# Redesigning a nanobody against a Marinococcus HPr protein

The target was an HPr family phosphocarrier protein from Marinococcus.

Target sequence: MKQHSVRINLEEGLQARNTTALVRHALGYDCDIMVGKEDRWVDGKSLMGMMNLHGRKHEWLTLVTDGKEEATAMDALTAFLTTASSPKTGYSGSS

Starting nanobody, numbered sequentially along the chain: QVQLQESGGGLVQAGGSLRLSCAASGTISGGSIMGWYRQAPGKEREFVATIRIFGRTKYADSVKGRFTISRDNAKNTVYLQMNSLKPEDTAVYYCAVKQLPSGPGGRNKQYWGQGTQVTVSS

Backbone model:
């Protein structure tokens, strides 16, 4: 089991686009993923659960990964959440 | 504070079954991991099974297929159904809760029950 607290650095936080991308990453890993904010815990592979966290830039999340790919998943999710700017897949609108 | 109370231990013949229960009192967050550990005389405490709030379970290889962990979130209670018991399952069984921190700089909190004796006669 890996556990790490990360501060969200995504410019728009965990709004729908960022949350969808994060959950897509989480679904690709062979491990359990739990995400906590302010005593609320959700399944990191659940889009609805992750949307309901309402994570904003500069807020803290606690990530827990547990399973075969727990280390790789932790590194990838941490990198996604701590990117200095929005994930830049060729577009940077005001979204 | 979390307080844990085990019940359901006892003496049973090999091949028999027991069901352990552990009731938790106090505040348990949604990030808790509940489980069972055991310690035989002269041996270190060993992992038996865990269950998360989303139902994912883990088992030690020595009990897989024979033991089933379950959780009643409304009662804050964890159960261990032990089937096909063997003399090597003889131990004190401990209920455990790991409480995950809610923010940075926090630590995991581990709570233990007092233990319940399980004795399997050949």
């Amino acid at each position: 089991m890996k556990q790490h607290s990360v501060r969200i650095n995504l410019e728009e936080g965990l709004q729908a686009r960022n949350t969808t991308a994060l959950v897509r990453h989480a679904l690709g890993y062979d491990c359990d993923i739990m995400v906590g904010k302010e005593d609320r815990w959700v399944d990191g592979k659940s889009l609805m659960g992750m949307m309901n966290l309402h994570g904003r830039k500069h807020e803290w999340l606690t990530l827990v990964t547990d399973g075969k790919e727990e280390a790789t998943a932790m590194d990838a999710l941490t990198a996604f959440l701590t990117t200095a700017s929005s994930p830049k897949t060729g577009y940077s609108g005001s979204s | 504070q979390v307080q844990l109370q085990e019940s359901g231990g006892g003496l049973v013949q090999a091949g028999g079954s027991l069901r352990l229960s552990c009731a938790a009192s106090g505040t348990i967050s949604g990030g808790s991991i509940m489980g069972w550990y055991r310690q035989a005389p002269g041996k270190e405490r060993e992992f038996v099974a865990t269950i998360r709030i989303f139902g994912r379970t883990k088992y030690a290889d020595s009990v897989k297929g024979r033991f089933t962990i379950s959780r009643d979130n409304a009662k804050n209670t964890v159960y261990l159904q032990m089937n096909s018991l063997k003399p090597e399952d003889t131990a004190v069984y401990y209920c455990a809760v790991k409480q995950l921190p809610s923010g940075p700089g926090g630590r995991n909190k581990q709570y233990w029950g007092q233990g319940t004796q399980v004795t399997v006669s050949s």

All structures and binding outcomes here come from computation, not from measurement.

## Round 1: Position 100

Changing the nanobody's leucine 100 to lysine was predicted to weaken binding. In CDR3, Leu100 had rested against the target's Trp41, while the variant could not be placed reliably. A charged tip probably suited that aromatic surface poorly. The starting design remained the baseline.

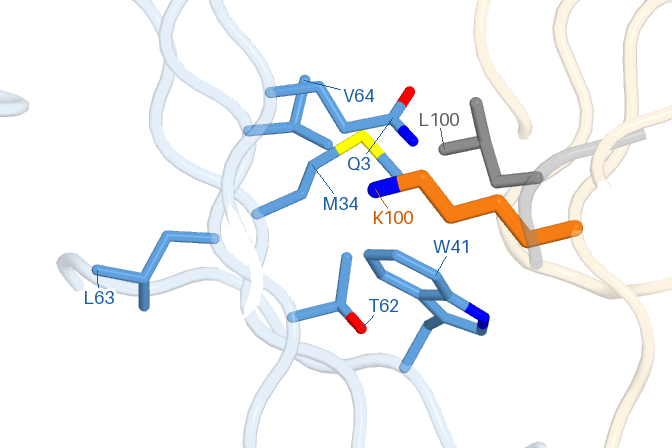
Leucine 100 to lysine, overlaid on the baseline pose near target Met34, Trp41 and Val64, with the old side chain gray, the new one orange and target residues blue. Throughout, dashed lines are the polar contacts of just the one model drawn; the text follows the consensus of the predictions, so the two can differ.

## Round 2: Position 30

Glycine 30 to phenylalanine, in CDR1, also weakened predicted binding and was dropped. Gly30 had only grazed the target's Met34 and Trp41. No dependable binding pose emerged, so the contacts offered no explanation.

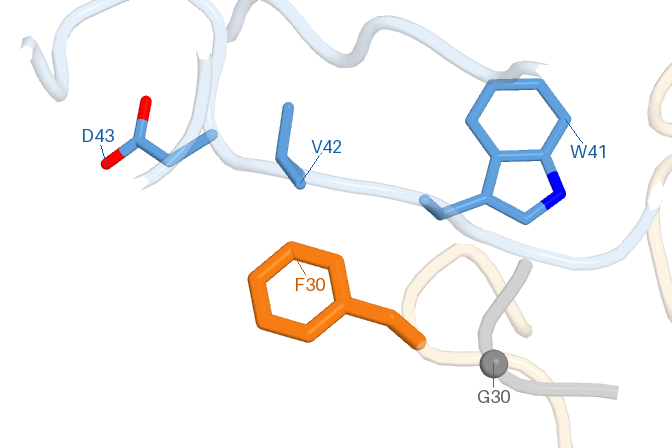
Glycine 30 to phenylalanine, beside target Trp41, Val42 and Asp43.

## Round 3: Positions 31 and 52

Together, glycine 31 to valine and arginine 52 to lysine were predicted to weaken binding. Gly31 had brushed the target's Met34 and Trp41, while Arg52, in CDR2, lay against Met34 and formed a salt bridge with Asp66. Lysine preserved the charge, yet the variant's placement was uncertain. Either change could have been responsible, and neither was kept.

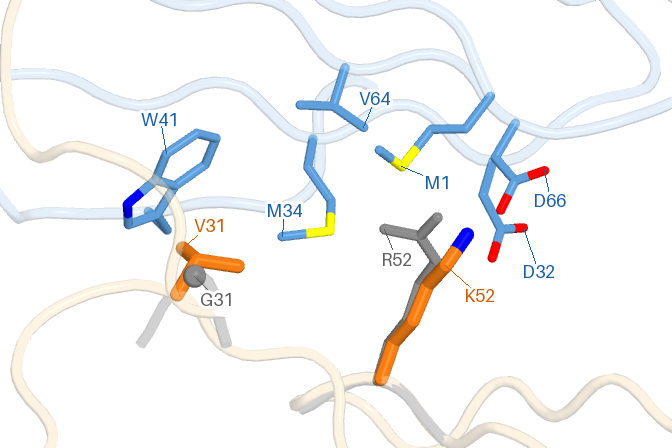
Glycine 31 to valine and arginine 52 to lysine, overlaid on the baseline pose near target Met34, Trp41 and Asp66.

## Round 4: Positions 54, 56 and 104

Phenylalanine 54 to tyrosine, arginine 56 to glutamate and proline 104 to serine gave weaker predicted binding as a set. Phe54 had covered the target's Met34, Val42 and Asp43, Arg56 had formed salt bridges with Asp32 and Asp66, and Pro104 had leaned on Trp60. Glutamate could have been repelled by those aspartates, but the variant had no trustworthy pose to confirm it. The baseline stood.

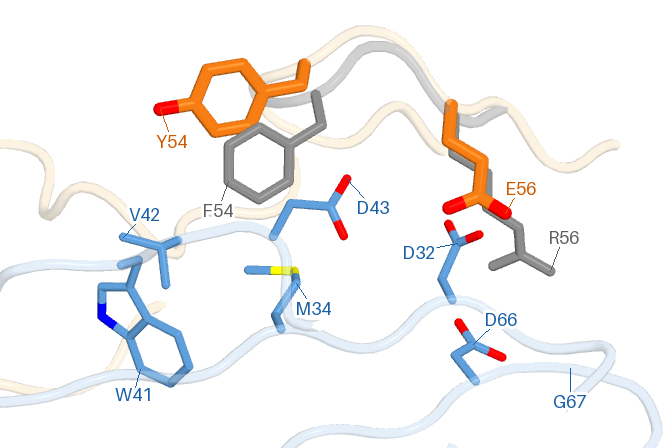
Phenylalanine 54 to tyrosine and arginine 56 to glutamate, overlaid on the baseline pose near target Asp32, Met34, Asp43 and Asp66.

## Round 5: Position 104

Alone, proline 104 to serine left predicted binding about the same. Serine still sat against the target's Trp60, and the nanobody's Gly103 gained a backbone hydrogen bond to target Ser5. This suggested that the loss in round 4 came mainly from the other changes. The baseline kept its proline.

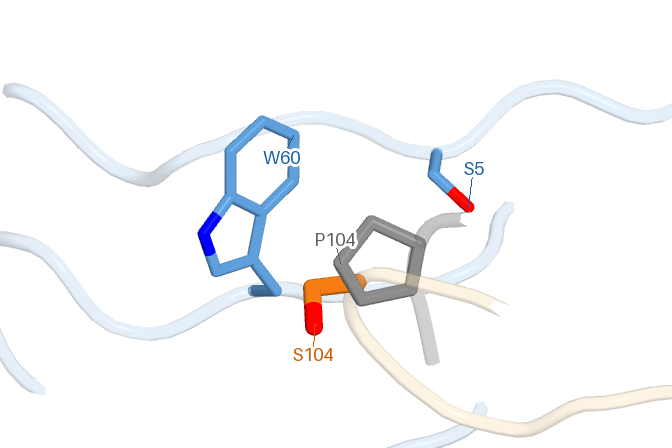
Proline 104 to serine, with target Ser5 and Trp60.

## Round 6: Positions 100 and 108

Predicted binding weakened with leucine 100 to histidine plus asparagine 108 to aspartate. The original residues had supplied packing on the target's Trp41 and a hydrogen bond to its Gln3, respectively. Histidine is more polar than leucine, and aspartate lacks asparagine's hydrogen bond donor. Either might have mattered, but the variant's pose was unresolved, and both were discarded.

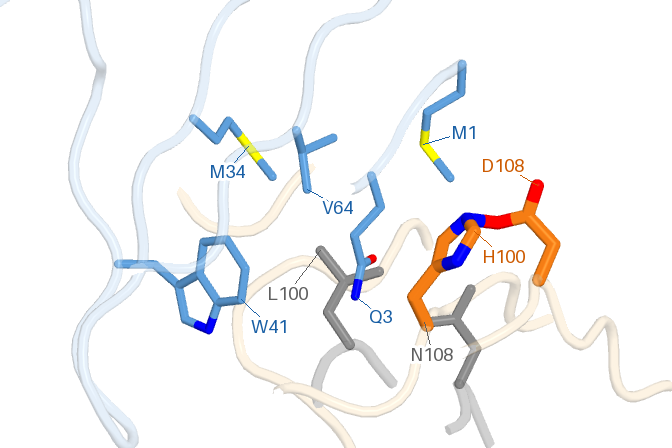
Leucine 100 to histidine and asparagine 108 to aspartate, near target Gln3, Met34 and Trp41.

## Round 7: Positions 54 and 108

The pairing of phenylalanine 54 to leucine with asparagine 108 to arginine was predicted to weaken binding. It removed the ring lying across the target's Met34, Val42 and Asp43, along with the short amide bonded to Gln3. With no reliable pose, the two effects could not be separated. The baseline was unchanged.

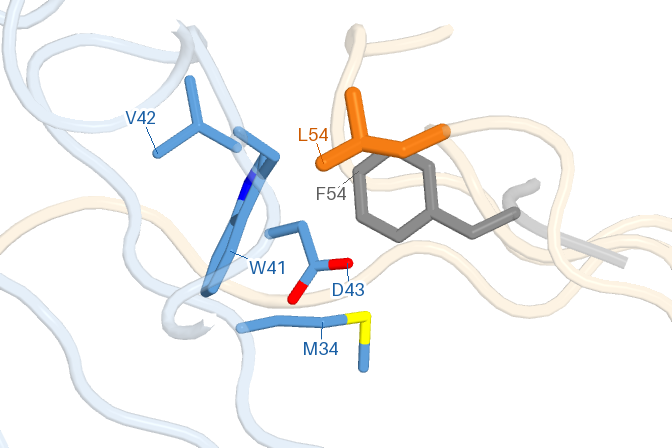
Phenylalanine 54 to leucine, beside target Met34, Trp41, Val42 and Asp43.

## Round 8: Position 100

Leucine 100 to phenylalanine was predicted to strengthen binding. Where leucine had packed only against the target's Trp41, the ring also reached Met1, Gln3, Met34 and Val64. It apparently filled a largely hydrophobic patch that leucine had left partly open, which would also fit the poorer results with lysine and histidine.

Nearby, the nanobody's Ser102 traded a hydrogen bond to target Asp39 for a backbone bond with Glu38. Phe100 entered the baseline.

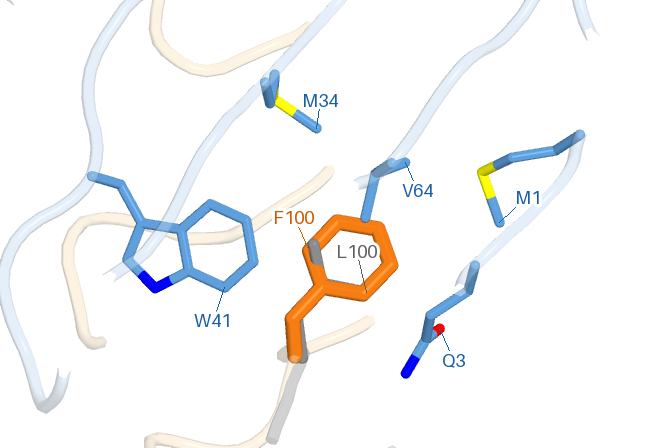
Leucine 100 to phenylalanine, among target Met1, Gln3, Met34, Trp41 and Val64.

## Round 9: Positions 30, 102 and 106

Combining glycine 30 to lysine, serine 102 to phenylalanine and glycine 106 to proline was predicted to weaken binding sharply. Ser102 had nestled against the target's Glu38 and Asp39, whereas Gly30 made only glancing contact and Gly106 none that persisted. The variant lacked a credible pose, leaving the cause open, and was set aside.

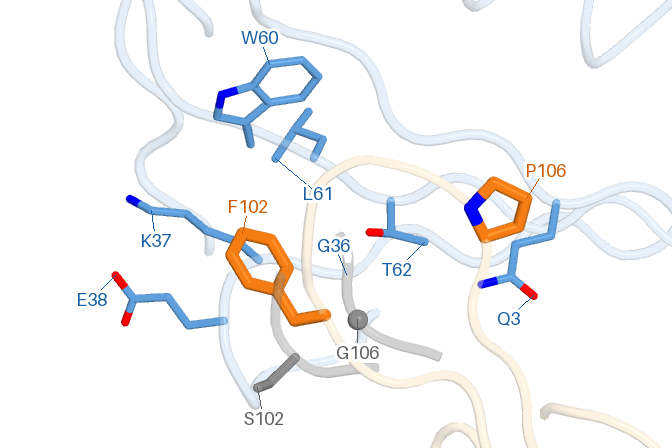
Serine 102 to phenylalanine and glycine 106 to proline, near target Gln3, Lys37, Glu38 and Trp60.

## Round 10: Positions 58, 102 and 106

Lysine 58 to arginine, serine 102 to phenylalanine and glycine 106 to proline likewise gave much weaker predicted binding. Lys58 had formed a salt bridge with the target's Asp66, and the variant again could not be positioned with confidence. Suspicion fell on the changes shared with round 9. Proline restricts the backbone far more than glycine and may have distorted CDR3, though it was not tested alone. Nothing carried forward.

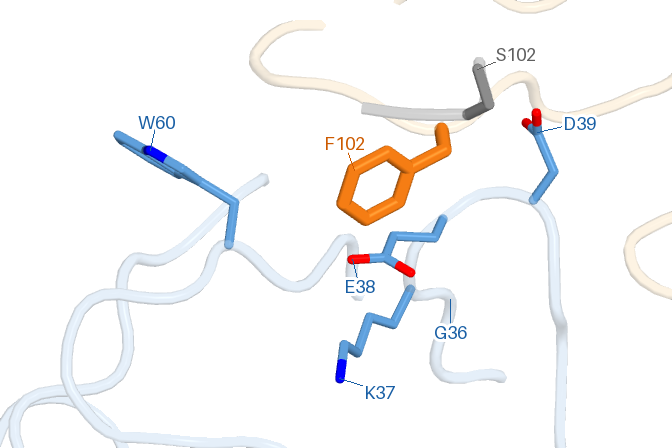
Serine 102 to phenylalanine, beside target Gly36, Lys37, Glu38, Asp39 and Trp60.

## Round 11: Positions 31, 52 and 54

A large drop in predicted binding followed glycine 31 to arginine, arginine 52 to phenylalanine and phenylalanine 54 to tyrosine. Arg52 had been pairing with the target's Asp32 and Asp66, and an uncharged ring could not replace those salt bridges. That was one plausible cause, but the pose was uncertain and the other changes bordered the target's Trp41 and Met34. The baseline stayed.

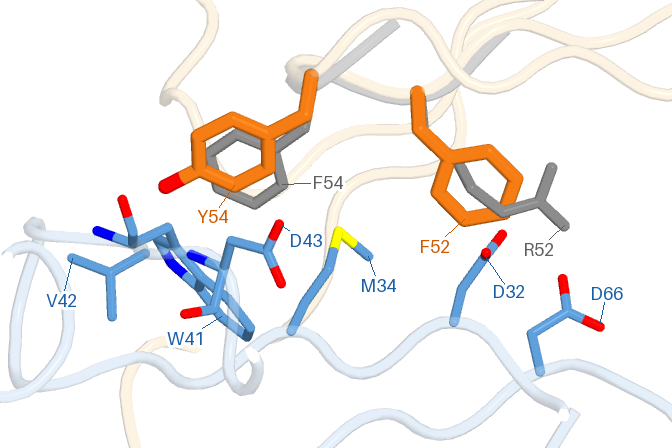
Arginine 52 to phenylalanine and phenylalanine 54 to tyrosine, overlaid on the baseline pose near target Asp32, Met34 and Asp66.

## Round 12: Positions 58 and 101

Lysine 58 to arginine with proline 101 to tyrosine was predicted to strengthen binding. The direct contacts did little to explain why. Arg58 lost lysine's salt bridge to the target's Asp66 and merely skimmed Gly67, while Tyr101, like proline, touched the target lightly.

The nanobody's Ser102 did shift its packing from target Glu38 to Gly36 and Lys37, gaining a backbone hydrogen bond to Asp39, so CDR3 may have settled more favorably. Both changes joined the baseline.

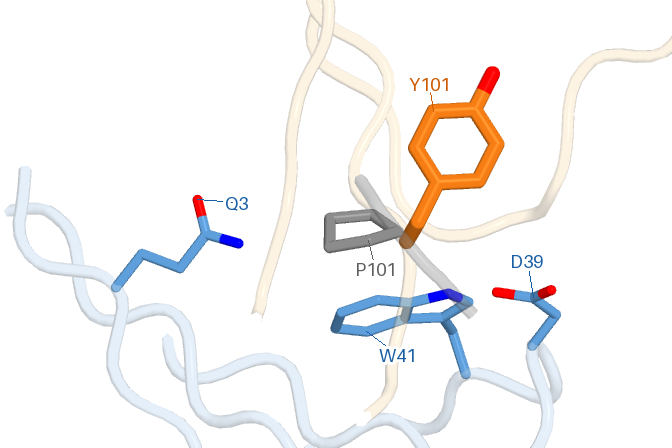
Proline 101 to tyrosine, near target Gln3, Asp39 and Trp41.

## Round 13: Position 30

Glycine 30 to lysine made little difference to predicted binding. Both residues only brushed the target's Trp41, so the added charge apparently found no partner. This made lysine a less likely cause of the loss in round 9. Gly30 stayed in the baseline.

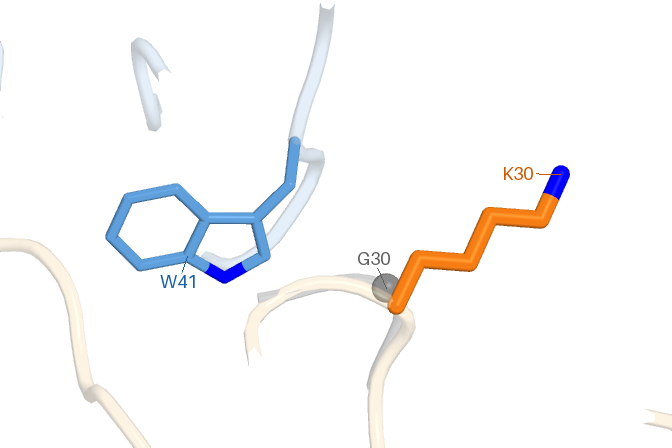
Glycine 30 to lysine, next to target Trp41.

## Round 14: Positions 104 and 108

Binding was predicted to weaken greatly with proline 104 to glycine and asparagine 108 to leucine. Glycine offered no side chain to rest on the target's Trp60, and leucine could not reproduce asparagine's hydrogen bond to Gln3. Either loss might have unsettled CDR3, though no firm pose was available to check. Neither change was retained.

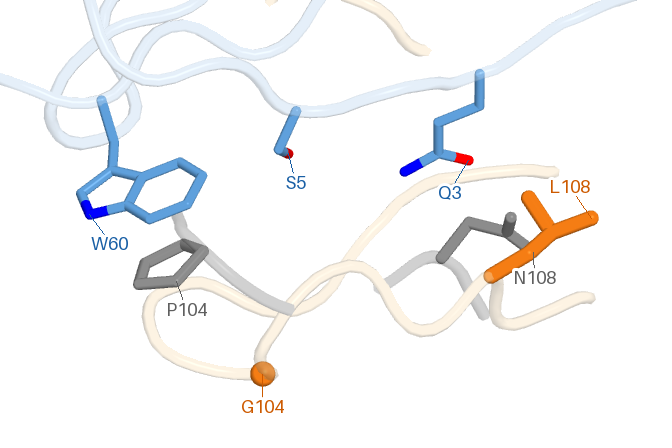
Proline 104 to glycine and asparagine 108 to leucine, overlaid on the baseline pose near target Gln3, Ser5 and Trp60.

## Round 15: Positions 50, 52 and 102

Threonine 50 to lysine, arginine 52 to threonine and serine 102 to phenylalanine were together predicted to strengthen binding greatly. Thr50 had made no lasting contact, but Lys50 formed a salt bridge with the target's Asp66. Thr52 gave up arginine's salt bridges while still packing against Asp32. In effect, the positive charge facing Asp66 moved to another position.

Phe102 exchanged serine's hydrogen bonds with target Glu38 and Asp39 for broad packing across Gly36, Lys37, Glu38, Trp60 and Leu61. The nanobody's Ile33 also gained contact with target Met34 and Asp66, and its Phe54 with Trp41.

No single change could claim the gain, and all three entered the baseline. Phe102 was evidently compatible with this site, adding to the suspicion of Pro106 in rounds 9 and 10.

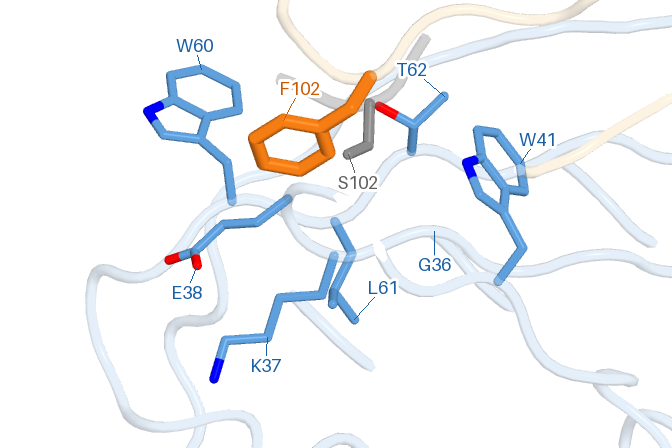
Serine 102 to phenylalanine, among target Gly36, Lys37, Glu38, Trp60 and Leu61.

## Round 16: Positions 101 and 102

With tyrosine 101 to asparagine and phenylalanine 102 to leucine, predicted binding became much weaker. Asn101 made a backbone hydrogen bond to the target's Gln3 in place of tyrosine's light contacts. Leu102 kept Gly36 and Glu38 and picked up Trp41, but lost Lys37, Trp60 and Leu61. The smaller side chain probably could not span that surface, although the change at 101 may have contributed. The baseline kept both rings.

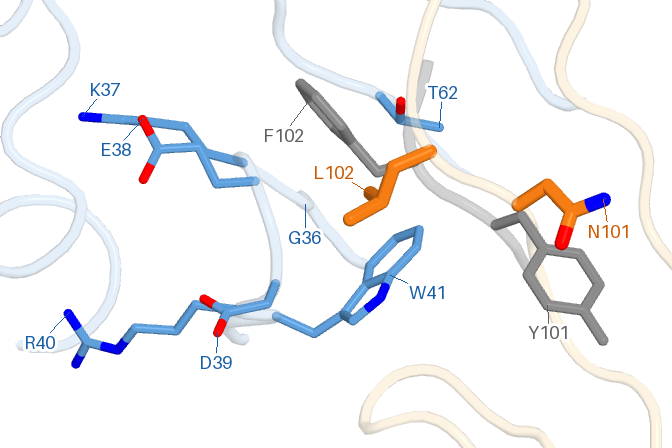
Tyrosine 101 to asparagine and phenylalanine 102 to leucine, near target Gly36, Lys37, Glu38 and Trp41.

## Round 17: Position 54

On its own, phenylalanine 54 to leucine was predicted to weaken binding severely. The ring had covered the target's Met34, Trp41, Val42 and Asp43, whereas leucine reached only Asp43. The nanobody's Arg56 also shifted, regaining a salt bridge with target Asp32 but coming close to the like charge of Lys45. Hydrophobicity without the ring's breadth seemed insufficient, and Phe54 stayed.

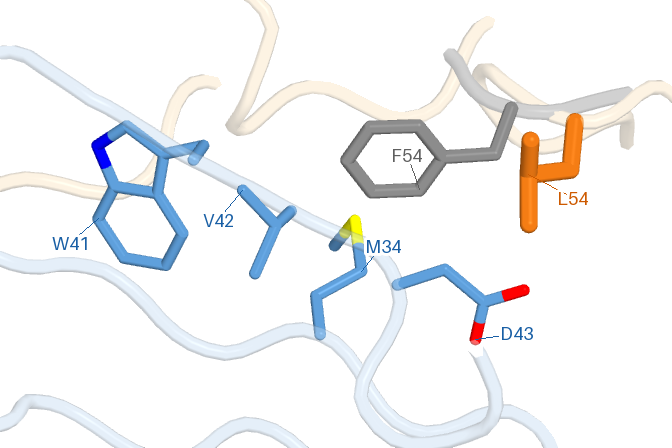
Phenylalanine 54 to leucine, against target Met34, Trp41, Val42 and Asp43.

## Round 18: Position 54

Phenylalanine 54 to tyrosine weakened predicted binding, though less than leucine had. Tyrosine still covered the target's Met34, Val42 and Asp43, and hydrogen-bonded to the backbone of Trp41 and Val42. However, it no longer packed on Trp41, and the nanobody's Ile33, Arg56 and Arg58 also lost packing. Accommodating the hydroxyl may have displaced the ring at a cost the new bonds did not repay. The baseline kept Phe54.

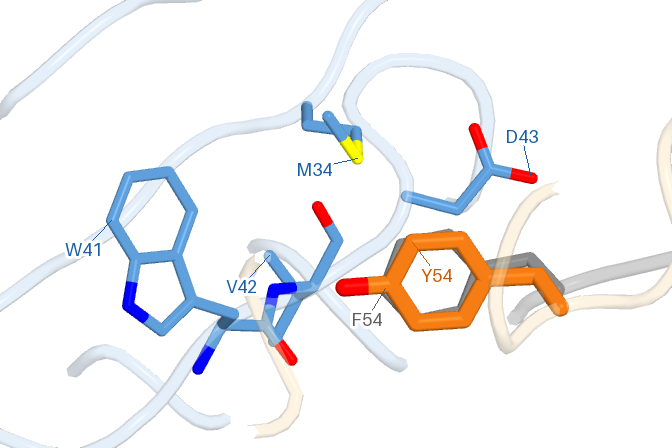
Phenylalanine 54 to tyrosine, against target Met34, Trp41, Val42 and Asp43.

## What the target wants from a binder

The best design came from round 15, with a confidently modelled interface and far stronger predicted binding than the start. Its new residues were Lys50, Thr52, Arg58, Phe100, Tyr101 and Phe102.

Final sequence: QVQLQESGGGLVQAGGSLRLSCAASGTISGGSIMGWYRQAPGKEREFVAKITIFGRTRYADSVKGRFTISRDNAKNTVYLQMNSLKPEDTAVYYCAVKQFYFGPGGRNKQYWGQGTQVTVSS

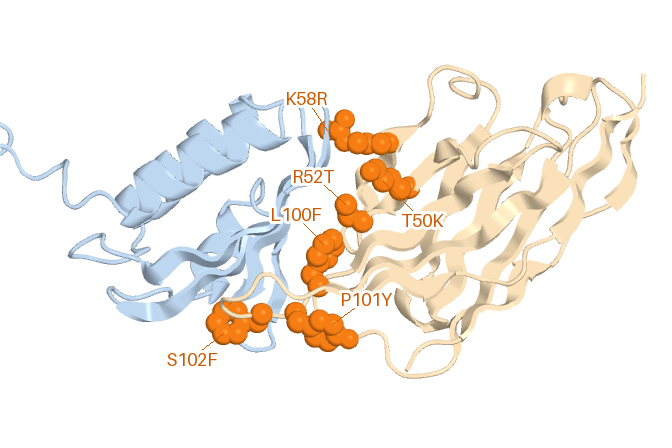
The final complex, with the target pale blue, the nanobody pale orange and side chains that differ from the start as orange spheres.

The predictions favored broad, nonpolar rings on the target's strands. The nanobody's Phe54 and Phe100 both covered target Met34 and Trp41, and each outperformed leucine in a single change. Phe102 extended the packing to target Trp60 and Leu61, though its contribution was never isolated.

They also favored positive side chains in CDR2 facing the target's acidic residues. In the final model, Lys50 paired with Asp66, Arg56 with Asp43, and Arg58 with Asp30 and Asp32. In CDR3, Asn108 hydrogen-bonded to target Gln3, while proline or serine at 104 could rest against Trp60.

The clearest things to avoid, on these predictions, were leucine or tyrosine at nanobody position 54, lysine at 100 and phenylalanine at 30. Evidence from combined changes also argued, less firmly, against proline at 106, replacing Asn108, shrinking Phe102, or removing positive charge from CDR2 without supplying it nearby.